The target was a bacterial pyridoxamine 5'-phosphate oxidase N-terminal domain-containing protein.

Target sequence: MEEFKTAMGHLQEKFGNKDNLIGISTIALEPSTDGQPQPDARFVDAYYEDGAFYTVTYATTKKIQQITANPHVALCYVVDSFTATGRGENLGWVKAEKNLELAAKLREIFAEWYQDANNDEDPNTCILKVTLEQGLWNFPHEGRSTAIDFMAKTVVHKG

Starting antibody Fv, with heavy chain (HC) and light chain (LC) each numbered sequentially: VH: QVQLQQSGAELMKPGASVKISCKATGYTSNRHSIEWVKQRPGHGLEWIGEIIPFLGLINYNEKFKGKATFTADTSSNTAYMQLSSLTSEDSAVYYCARLLQHPYVRKIYWGQGTSVTVSS VL: DIKMTQSPSSMYASLGERVTITCKASQDINNFLSWFQQKPGKSPKTLIYRTDYLEDGVPSRFSGSGSGQDYSLTISSLEYEDMGIYYCLQLYSSRLTFGSGTKLEIK

This is the structural model for those sequences.
């Protein structure tokens, strides 16, 4: 528990209060030509808080349709080798009453581009939440890694 | 508001090396590059190259390969350019600039410039 | 490299006049064109990004237009503080290239 709180503190320090570029992989609606499930992926700008990443997108996009059908996602952060699995959830319109405080925070965090890219009056402008389940923070230059189980609230260090 | 603060003016002798710093503050997006630009009278503005921290990449203009070396310290939000084997041709004002590389918006934010004078 | 051909190289204009500066790219740059102003001894000040978006704090007398290869900066009514050198800059390619500049002087 103390190691988990420490790890969460490090994640907040690393990702908190800024616009993070992350890769999100989802399960495609259509299987591959051999009938197997197929991943799909894209980059998003995300705000991190308390074991979740939040992004503003449109409800009509492929990623939202895919997450609606299958909420399992993977994420990666290029620079420091952080990867995770989690669950995606469309929280709904940025102007929905339940979202007003979070949307205001996202407009502040994404202020460098938000109003050029988004139309808040469009009811399809929505918040995607990705709740983390398993994470791996790899420190290759130090020969170590940290595995985080967000569900069990446990941490395993290697190296 | 985004601000870029460069290190101060340098008076250098031929053959020496100089390291210019560029500290960026007031931004929230890590989707950016730090661009380096040389300006001197009669030669216009010349792109030296860029460092792209979120991709871990460095790109040099071929003209400046071997002359300029880029590094960055992400913990302090500071980028550096080192100029080696200085000659009078290196006397110029050097700018750093932060280029926001968002797919919807590309904005550039300029530092105040660093004057480098190479005396004979 | 994407060549940026800027014109005119210099001009004189009177207070209150409409001023237009042009910039031609050697290829389509998908509106990734910025305009900046530089006064003597000062750092560059961005005026316009993505062809026609006005940077915060820039007076509304400045405007940009264009598409493809052809772009313009317009000052609708020239003021004394507008003296300086104006540059275009393409941000389409990672290898940034600049116009040669337009020196604007007021009678």
């Amino acid at each position: 528990m103390e190691e988990f709180k420490t790890a969460m503190g490090h994640l907040q320090e690393k990702f908190g209060n800024k616009d993070n570029l992350i890769g999100i992989s989802t399960i495609a609606l259509e299987p591959s030509t051999d009938g197997q499930p197929q991943p799909d992926a894209r980059f998003v700008d995300a705000y991190y808080e308390d074991g979740a990443f939040y992004t503003v997108t449109y409800a009509t996009t492929k990623k939202i349709q895919q997450i609606t059908a299958n909420p399992h996602v993977a994420l990666c952060y290029v620079v420091d080798s952080f990867t995770a699995t989690g669950r995606g959830e469309n929280l709904g319109w940025v102007k929905a009453e339940k979202n007003l405080e979070l949307a205001a925070k996202l407009r502040e965090i994404f202020a460098e581009w938000y109003q050029d890219a988004n139309n808040d009056e469009d009811p399809n402008t929505c918040i995607l939440k990705v709740t983390l389940e398993q994470g791996l923070w790899n420190f290759p230059h130090e020969g170590r890694s940290t595995a985080i189980d967000f569900m069990a609230k446990t941490v395993v260090h290697k190296g | 508001q985004v601000q870029l603060q460069q290190s101060g003016a340098e008076l250098m002798k031929p053959g020496a090396s100089v390291k210019i710093s560029c500290k960026a503050t007031g931004y929230t997006s890590n989707r950016h590059s730090i661009e380096w630009v040389k300006q001197r009278p009669g030669h216009g503005l010349e792109w030296i190259g860029e460092i792209i921290p979120f991709l871990g990449l460095i790109n040099y203009n071929e003209k400046f390969k071997g002359k300029a070396t880029f590094t960055a310290d992400t913990s302090s939000n500071t980028a550096y350019m080192q100029l080696s084997s200085l000659t009078s041709e290196d006397s110029a004002v050097y700018y750093c600039a932060r280029l926001l590389q968002h797919p919807y918006v590309r904005k550039i934010y300029w530092g105040q410039g660093t004057s480098v004078t190479v005396s004979s | 490299d994407i060549k940026m051909t800027q014109s005119p190289s210099s001009m004189y204009a009177s207070l209150g006049e409409r001023v237009t500066i042009t910039c031609k790219a050697s290829q389509d740059i998908n509106n990734f064109l910025s305009w900046f102003q530089q006064k003597p001894g000062k750092s560059p000040k961005t005026l316009i990004y993505r062809t026609d978006y006005l940077e915060d704090g820039v007076p509304s007398r400045f405007s940009g237009s264009g598409s493809g290869q052809d772009y313009s900066l317009t000052i609708s009514s020239l003021e004394y503080e507008d003296m300086g050198i104006y540059y275009c800059l393409q941000l389409y390619s990672s290898r940034l290239t600049f116009g040669s500049g337009t020196k604007l002087e007021i009678k």

All structures and binding outcomes described here were estimated by computation, and none was measured.

The first step was HC Y104V, in CDR-H3, and binding to the target probably improved. HC Tyr104 had rested against target Ala117, whereas valine only grazed Ala117 and the neighboring Asp116. Since no stronger contact appeared, one possible explanation was that a compact side chain fitted more easily beside this helical patch than a large ring. The variant became the parent sequence.

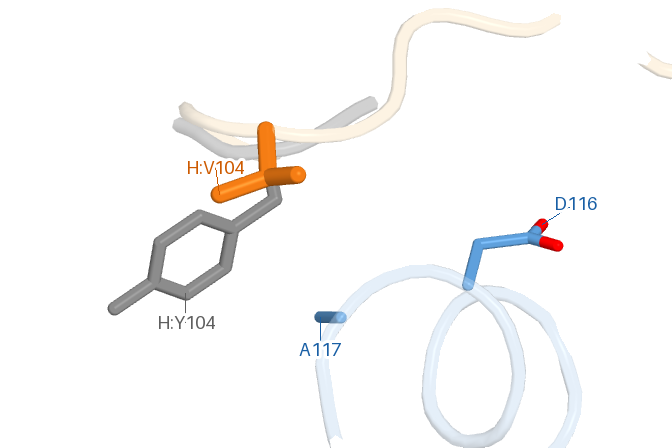
HC Y104V beside target Asp116 and Ala117, with the old side chain in gray, the new one in orange and target residues in blue. These views use one predicted model apiece and draw its polar contacts as dashes; the text goes by what most predictions agree on, which may be fewer bonds.

The HC V105L variant was predicted to underperform the parent sequence by a wide margin. HC Val105, also in CDR-H3, had nestled against target Trp113 and Asp116, but with leucine the complex could not be modelled reliably. Leucine is just as hydrophobic, yet it reaches farther and branches later, so the site may have depended on valine's short shape. Valine was kept.

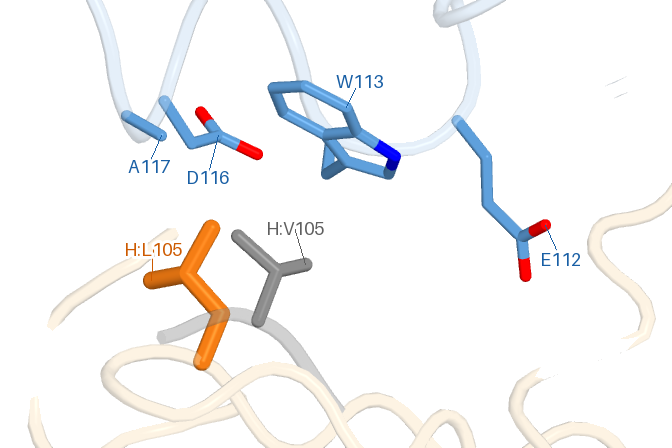
HC V105L with target Glu112, Trp113, Asp116 and Ala117.

Bearing HC H102L, the binder was expected to bind the target much less strongly. HC His102 in CDR-H3 had lain against target Trp113, and the leucine variant yielded no trustworthy binding geometry. Histidine offers a flat ring that suits tryptophan, along with nitrogens able to form hydrogen bonds. Leucine has neither, which may have accounted for the loss. The mutation was discarded.

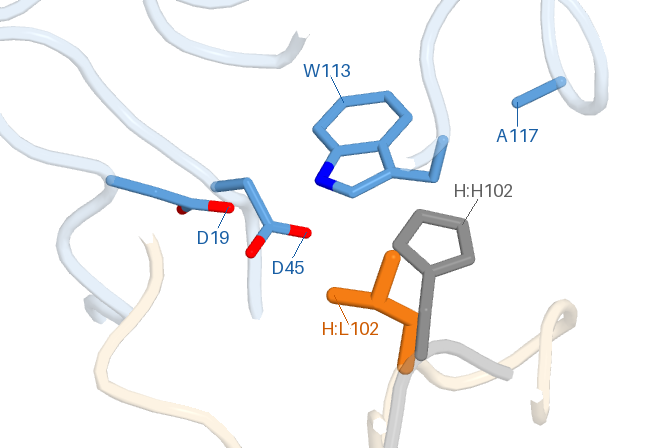
HC H102L with target Asp19, Asp45, Trp113 and Ala117.

The next step combined HC S29K, H102Q and V105H, and compared with the parent sequence, the variant was predicted to bind worse. HC Ser29 in CDR-H1 had touched and hydrogen-bonded to target Asp19, while its backbone bonded to target Glu112. HC His102 and Val105 had both leaned on target Trp113. The variant's placement was too uncertain to show what the new residues did, and no single mutation could be blamed. All three were dropped.

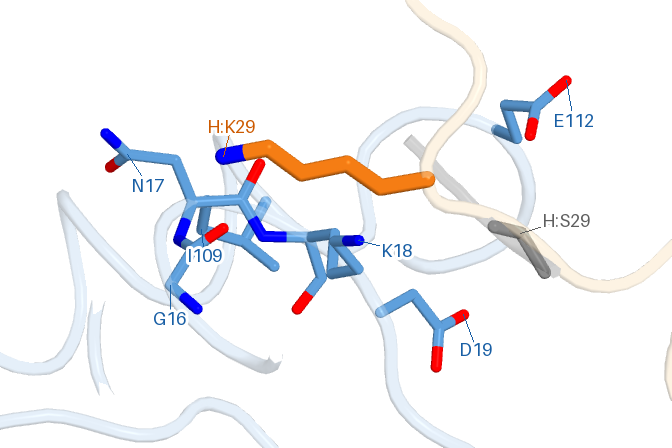
HC S29K, with the variant laid onto the earlier design's pose, near target Asn17, Lys18, Asp19, Ile109 and Glu112.

For HC R98Q, the computed verdict on binding was unfavorable. HC Arg98, at the base of CDR-H3, had formed a salt bridge with target Glu112, and the glutamine variant gave no dependable model of the complex. Glutamine can donate hydrogen bonds but is shorter and neutral, so losing the charge pair was a likely cause. Arginine stayed.

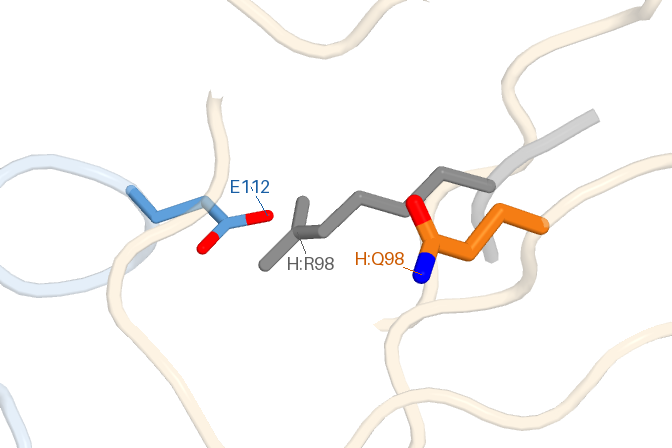
HC R98Q with target Glu112.

The binder was then changed by HC V104D, and what followed was a predicted impairment of binding. HC Val104 had sat lightly against target Asp116 and Ala117, while the aspartate variant could not be placed with confidence. A carboxylate here would plausibly be repelled by Asp116 and find no polar partner in the methyl group of Ala117. Small size alone was apparently not enough, and the parent sequence kept valine.

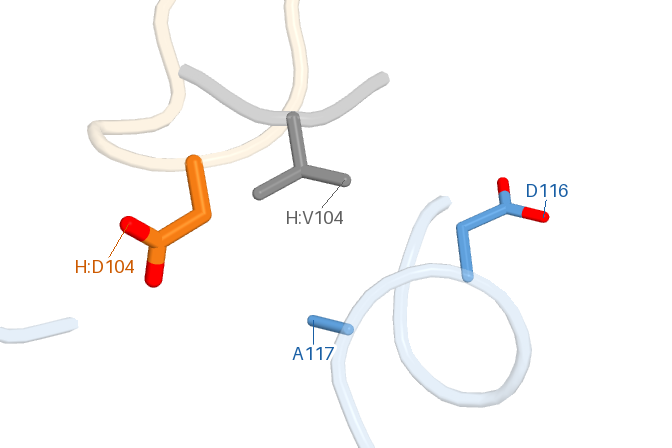
HC V104D with target Asp116 and Ala117.

With LC Y53H, in CDR-L2, binding probably improved. LC Tyr53 had pressed against target Asp116, and the smaller histidine made only glancing contact with it. Elsewhere, HC His102 gained a hydrogen bond to target Asp45. The benefit may therefore have been indirect, with less bulk beside Asp116 letting the antibody settle differently. The mutation was carried forward.

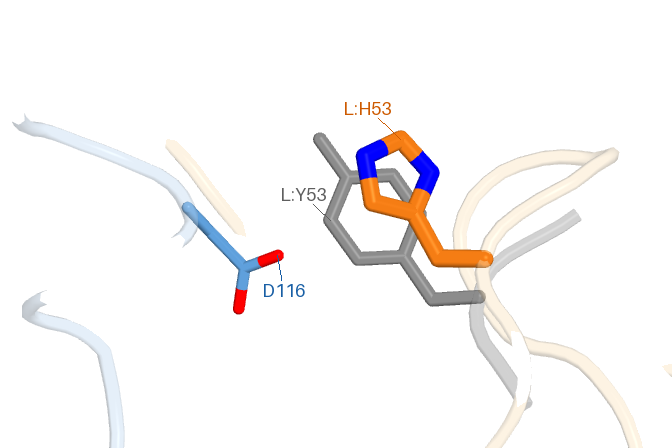
LC Y53H with target Asp116.

The HC L100F variant was predicted to outperform the parent sequence. HC Leu100 in CDR-H3 had contacted target Glu112, and phenylalanine reached both Glu112 and Trp113. Its broad ring seemed well suited to covering the nonpolar stem of the glutamate and meeting the tryptophan. HC Phe54 also gained contact with target Val79 and HC Tyr109 a hydrogen bond to target Glu112, although HC Ser29 lost its hydrogen bond to target Asp19. This variant became the parent sequence.

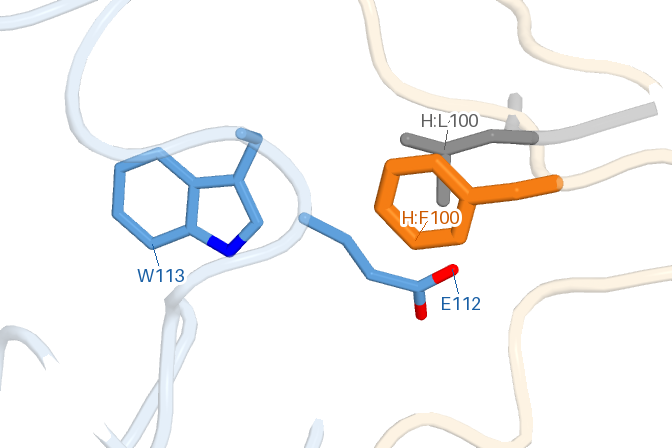
HC L100F with target Glu112 and Trp113.

Carrying HC N30D, in CDR-H1, the binder was expected to bind more strongly. HC Asn30 had hydrogen-bonded to target Tyr77 in the starting design but by now only brushed it. Aspartate formed a salt bridge with target Lys18 and hydrogen bonds to Tyr77 and the backbone of Leu21. It also fitted against target Asn20, Leu21 and Tyr77, and its backbone paired with that of Asp19. Aspartate is nearly the same size as asparagine, so its charge probably mattered most, given the lysine and hydrogen-bond donors around it.

The surrounding interface shifted as well. HC Tyr27 picked up target Asn17 and Glu108, while HC Thr28 lost a hydrogen bond to the backbone of target Ile109, HC His102 lost its bond to target Asp45, and HC Val104 drew away from target Ala117. The mutation was retained.

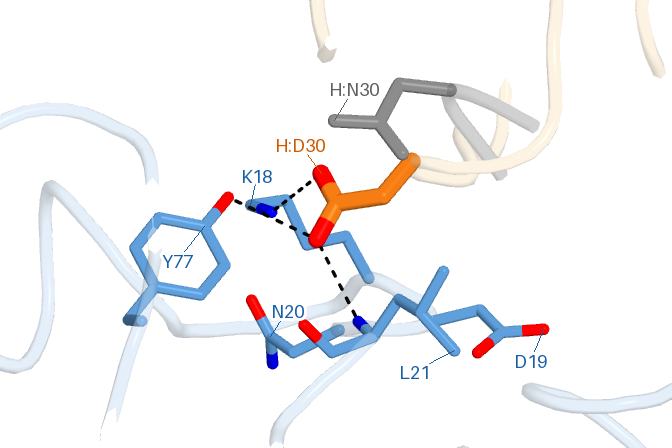
HC N30D with target Lys18, Asp19, Asn20, Leu21 and Tyr77.

Next to the parent sequence, the HC F100L variant was predicted to bind worse. This time leucine touched both target Glu112 and Trp113, just as phenylalanine had, so merely reaching the tryptophan did not explain the preference. The ring may have covered these residues more fully. HC Val104 regained target Ala117, but HC Tyr27 lost contact with target Asn17 and HC Tyr109 with target Glu112. Phenylalanine, now favored in two backgrounds, stayed.

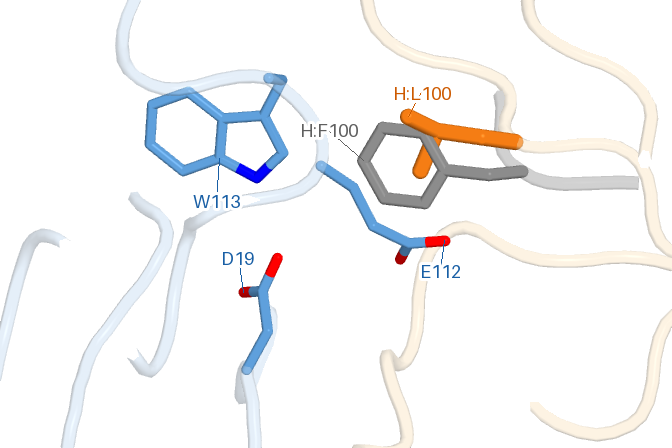
HC F100L with target Asp19, Glu112 and Trp113.

For HC L55I, in CDR-H2, the computed verdict was neutral. Neither leucine nor isoleucine made lasting contact with the target, so exchanging these similar hydrophobic side chains had little to affect. The parent sequence was left as it was.

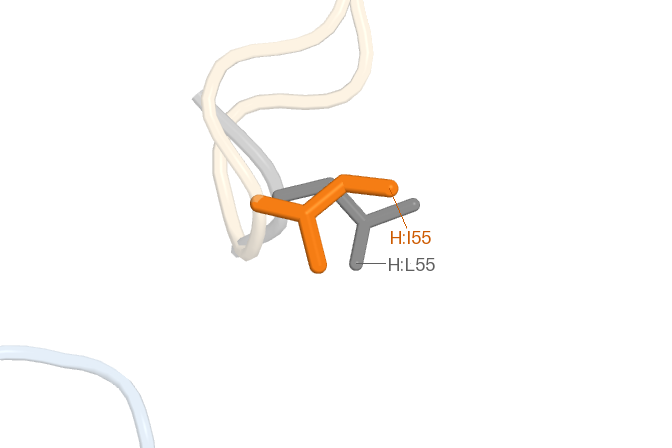
HC L55I, with no target residue close enough to be drawn.

The binder was next changed by HC T28N, LC F32W and LC L91V together, and the predicted result was enhanced binding. In CDR-H1, HC Asn28 preserved threonine's backbone hydrogen bond with target Asp19 and added contact with target Lys18. LC positions 32 (CDR-L1) and 91 (CDR-L3) had no persistent target contact before or after. HC Tyr27 moved from target Asn17 and Glu108 to Ala111 and Glu112, and HC Val104 again met target Ala117. The LC mutations might have acted by reshaping neighboring loops, but the gain could not be assigned to any one of the three. All entered the parent sequence.

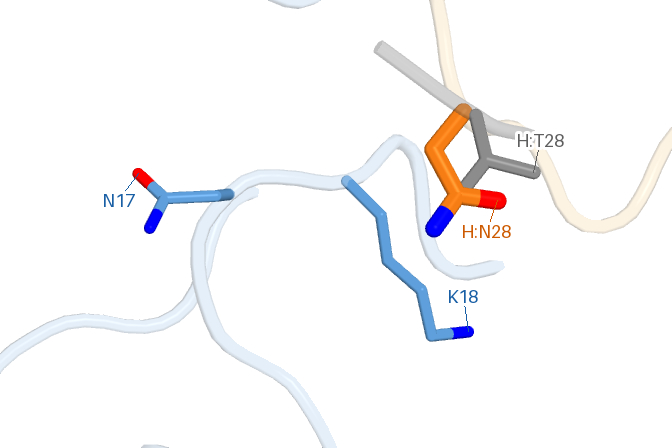
HC T28N with target Asn17 and Lys18.

With HC F54V, in CDR-H2, binding probably remained about the same. HC Phe54 had lain across target Leu21, Tyr77 and Val78, whereas valine only skimmed Tyr77 and Val79. The contacts did not explain why giving up so much hydrophobic packing cost so little, but the ring appeared dispensable. With no gain, phenylalanine was kept.

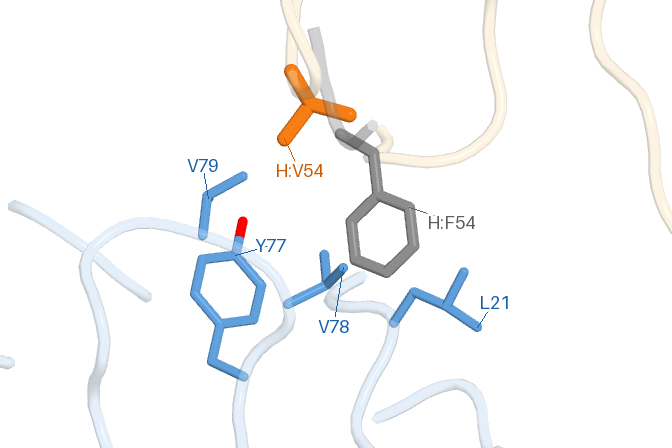
HC F54V with target Leu21, Tyr77, Val78 and Val79.

HC L55I was tried again in the updated background, and its predicted binding paralleled that of the parent sequence. Once more, neither side chain engaged the target consistently, which fitted a position outside the binding surface. Leucine remained.

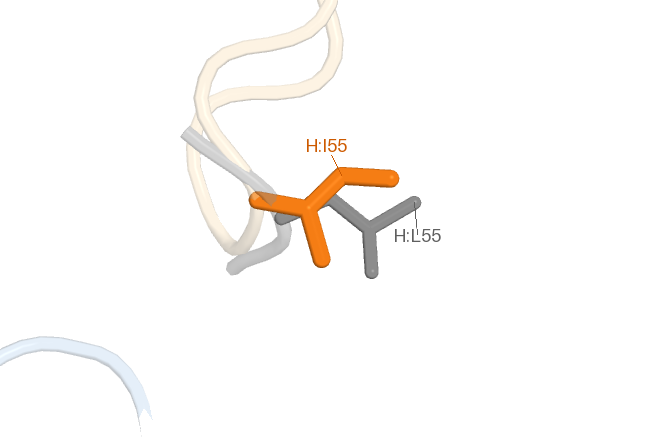
HC L55I in the updated background, with no target residue near enough to be shown.

Bearing HC R98Y, the binder was expected to bind less strongly. The salt bridge from HC Arg98 to target Glu112 vanished, and tyrosine found no stable contact in its place. HC Tyr27 traded target Ala111 for Ile109, HC Tyr109 gained contact with target Glu112, and HC Asn28 lost target Lys18. Both neutral replacements at position 98 had now fared worse, suggesting that the positive charge mattered. Arginine was retained.

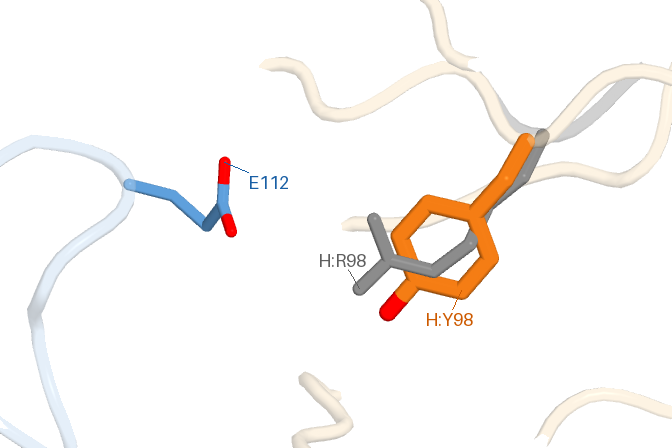
HC R98Y with target Glu112.

The best design carried HC T28N, N30D, L100F and Y104V with LC F32W, Y53H and L91V. It was predicted to bind far better than the starting antibody, and its interface was modelled with confidence.

Final sequence: VH: QVQLQQSGAELMKPGASVKISCKATGYNSDRHSIEWVKQRPGHGLEWIGEIIPFLGLINYNEKFKGKATFTADTSSNTAYMQLSSLTSEDSAVYYCARLFQHPVVRKIYWGQGTSVTVSS VL: DIKMTQSPSSMYASLGERVTITCKASQDINNWLSWFQQKPGKSPKTLIYRTDHLEDGVPSRFSGSGSGQDYSLTISSLEYEDMGIYYCLQVYSSRLTFGSGTKLEIK

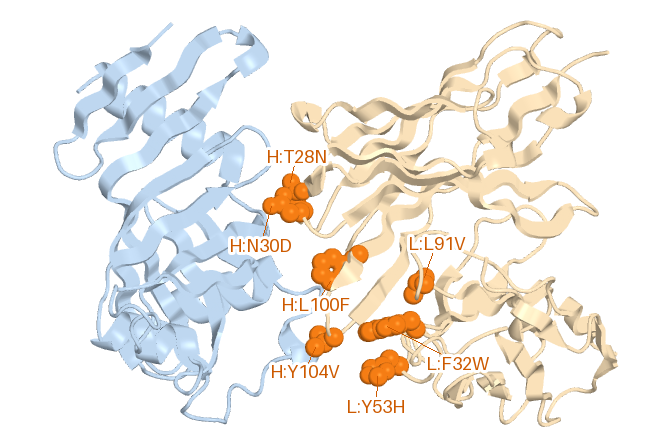
The final complex, with the target in pale blue, the binder in pale orange and side chains that differ from the start as orange spheres.

Overall, the predictions favored a binder that engaged two regions of this target. In CDR-H1, they favored aspartate at HC 30, facing target Lys18, Leu21 and Tyr77. It was flanked by backbone pairing from HC 28 to target Asp19 and by a salt bridge from HC Arg31 to target Asp45, although that arginine was never varied. In CDR-H3, they favored arginine at HC 98 for target Glu112, an aromatic ring at HC 100 over target Glu112 and Trp113, and histidine at HC 102 against that tryptophan. Compact valines suited HC 104 and 105 beside target Asp116, and histidine was preferred to tyrosine at nearby LC 53. HC 54 and 55 tolerated the hydrophobic swaps tried. The predictions argued against removing the charge at HC 98, placing an acid at HC 104 and, most strongly, putting leucine at HC 102 or 105.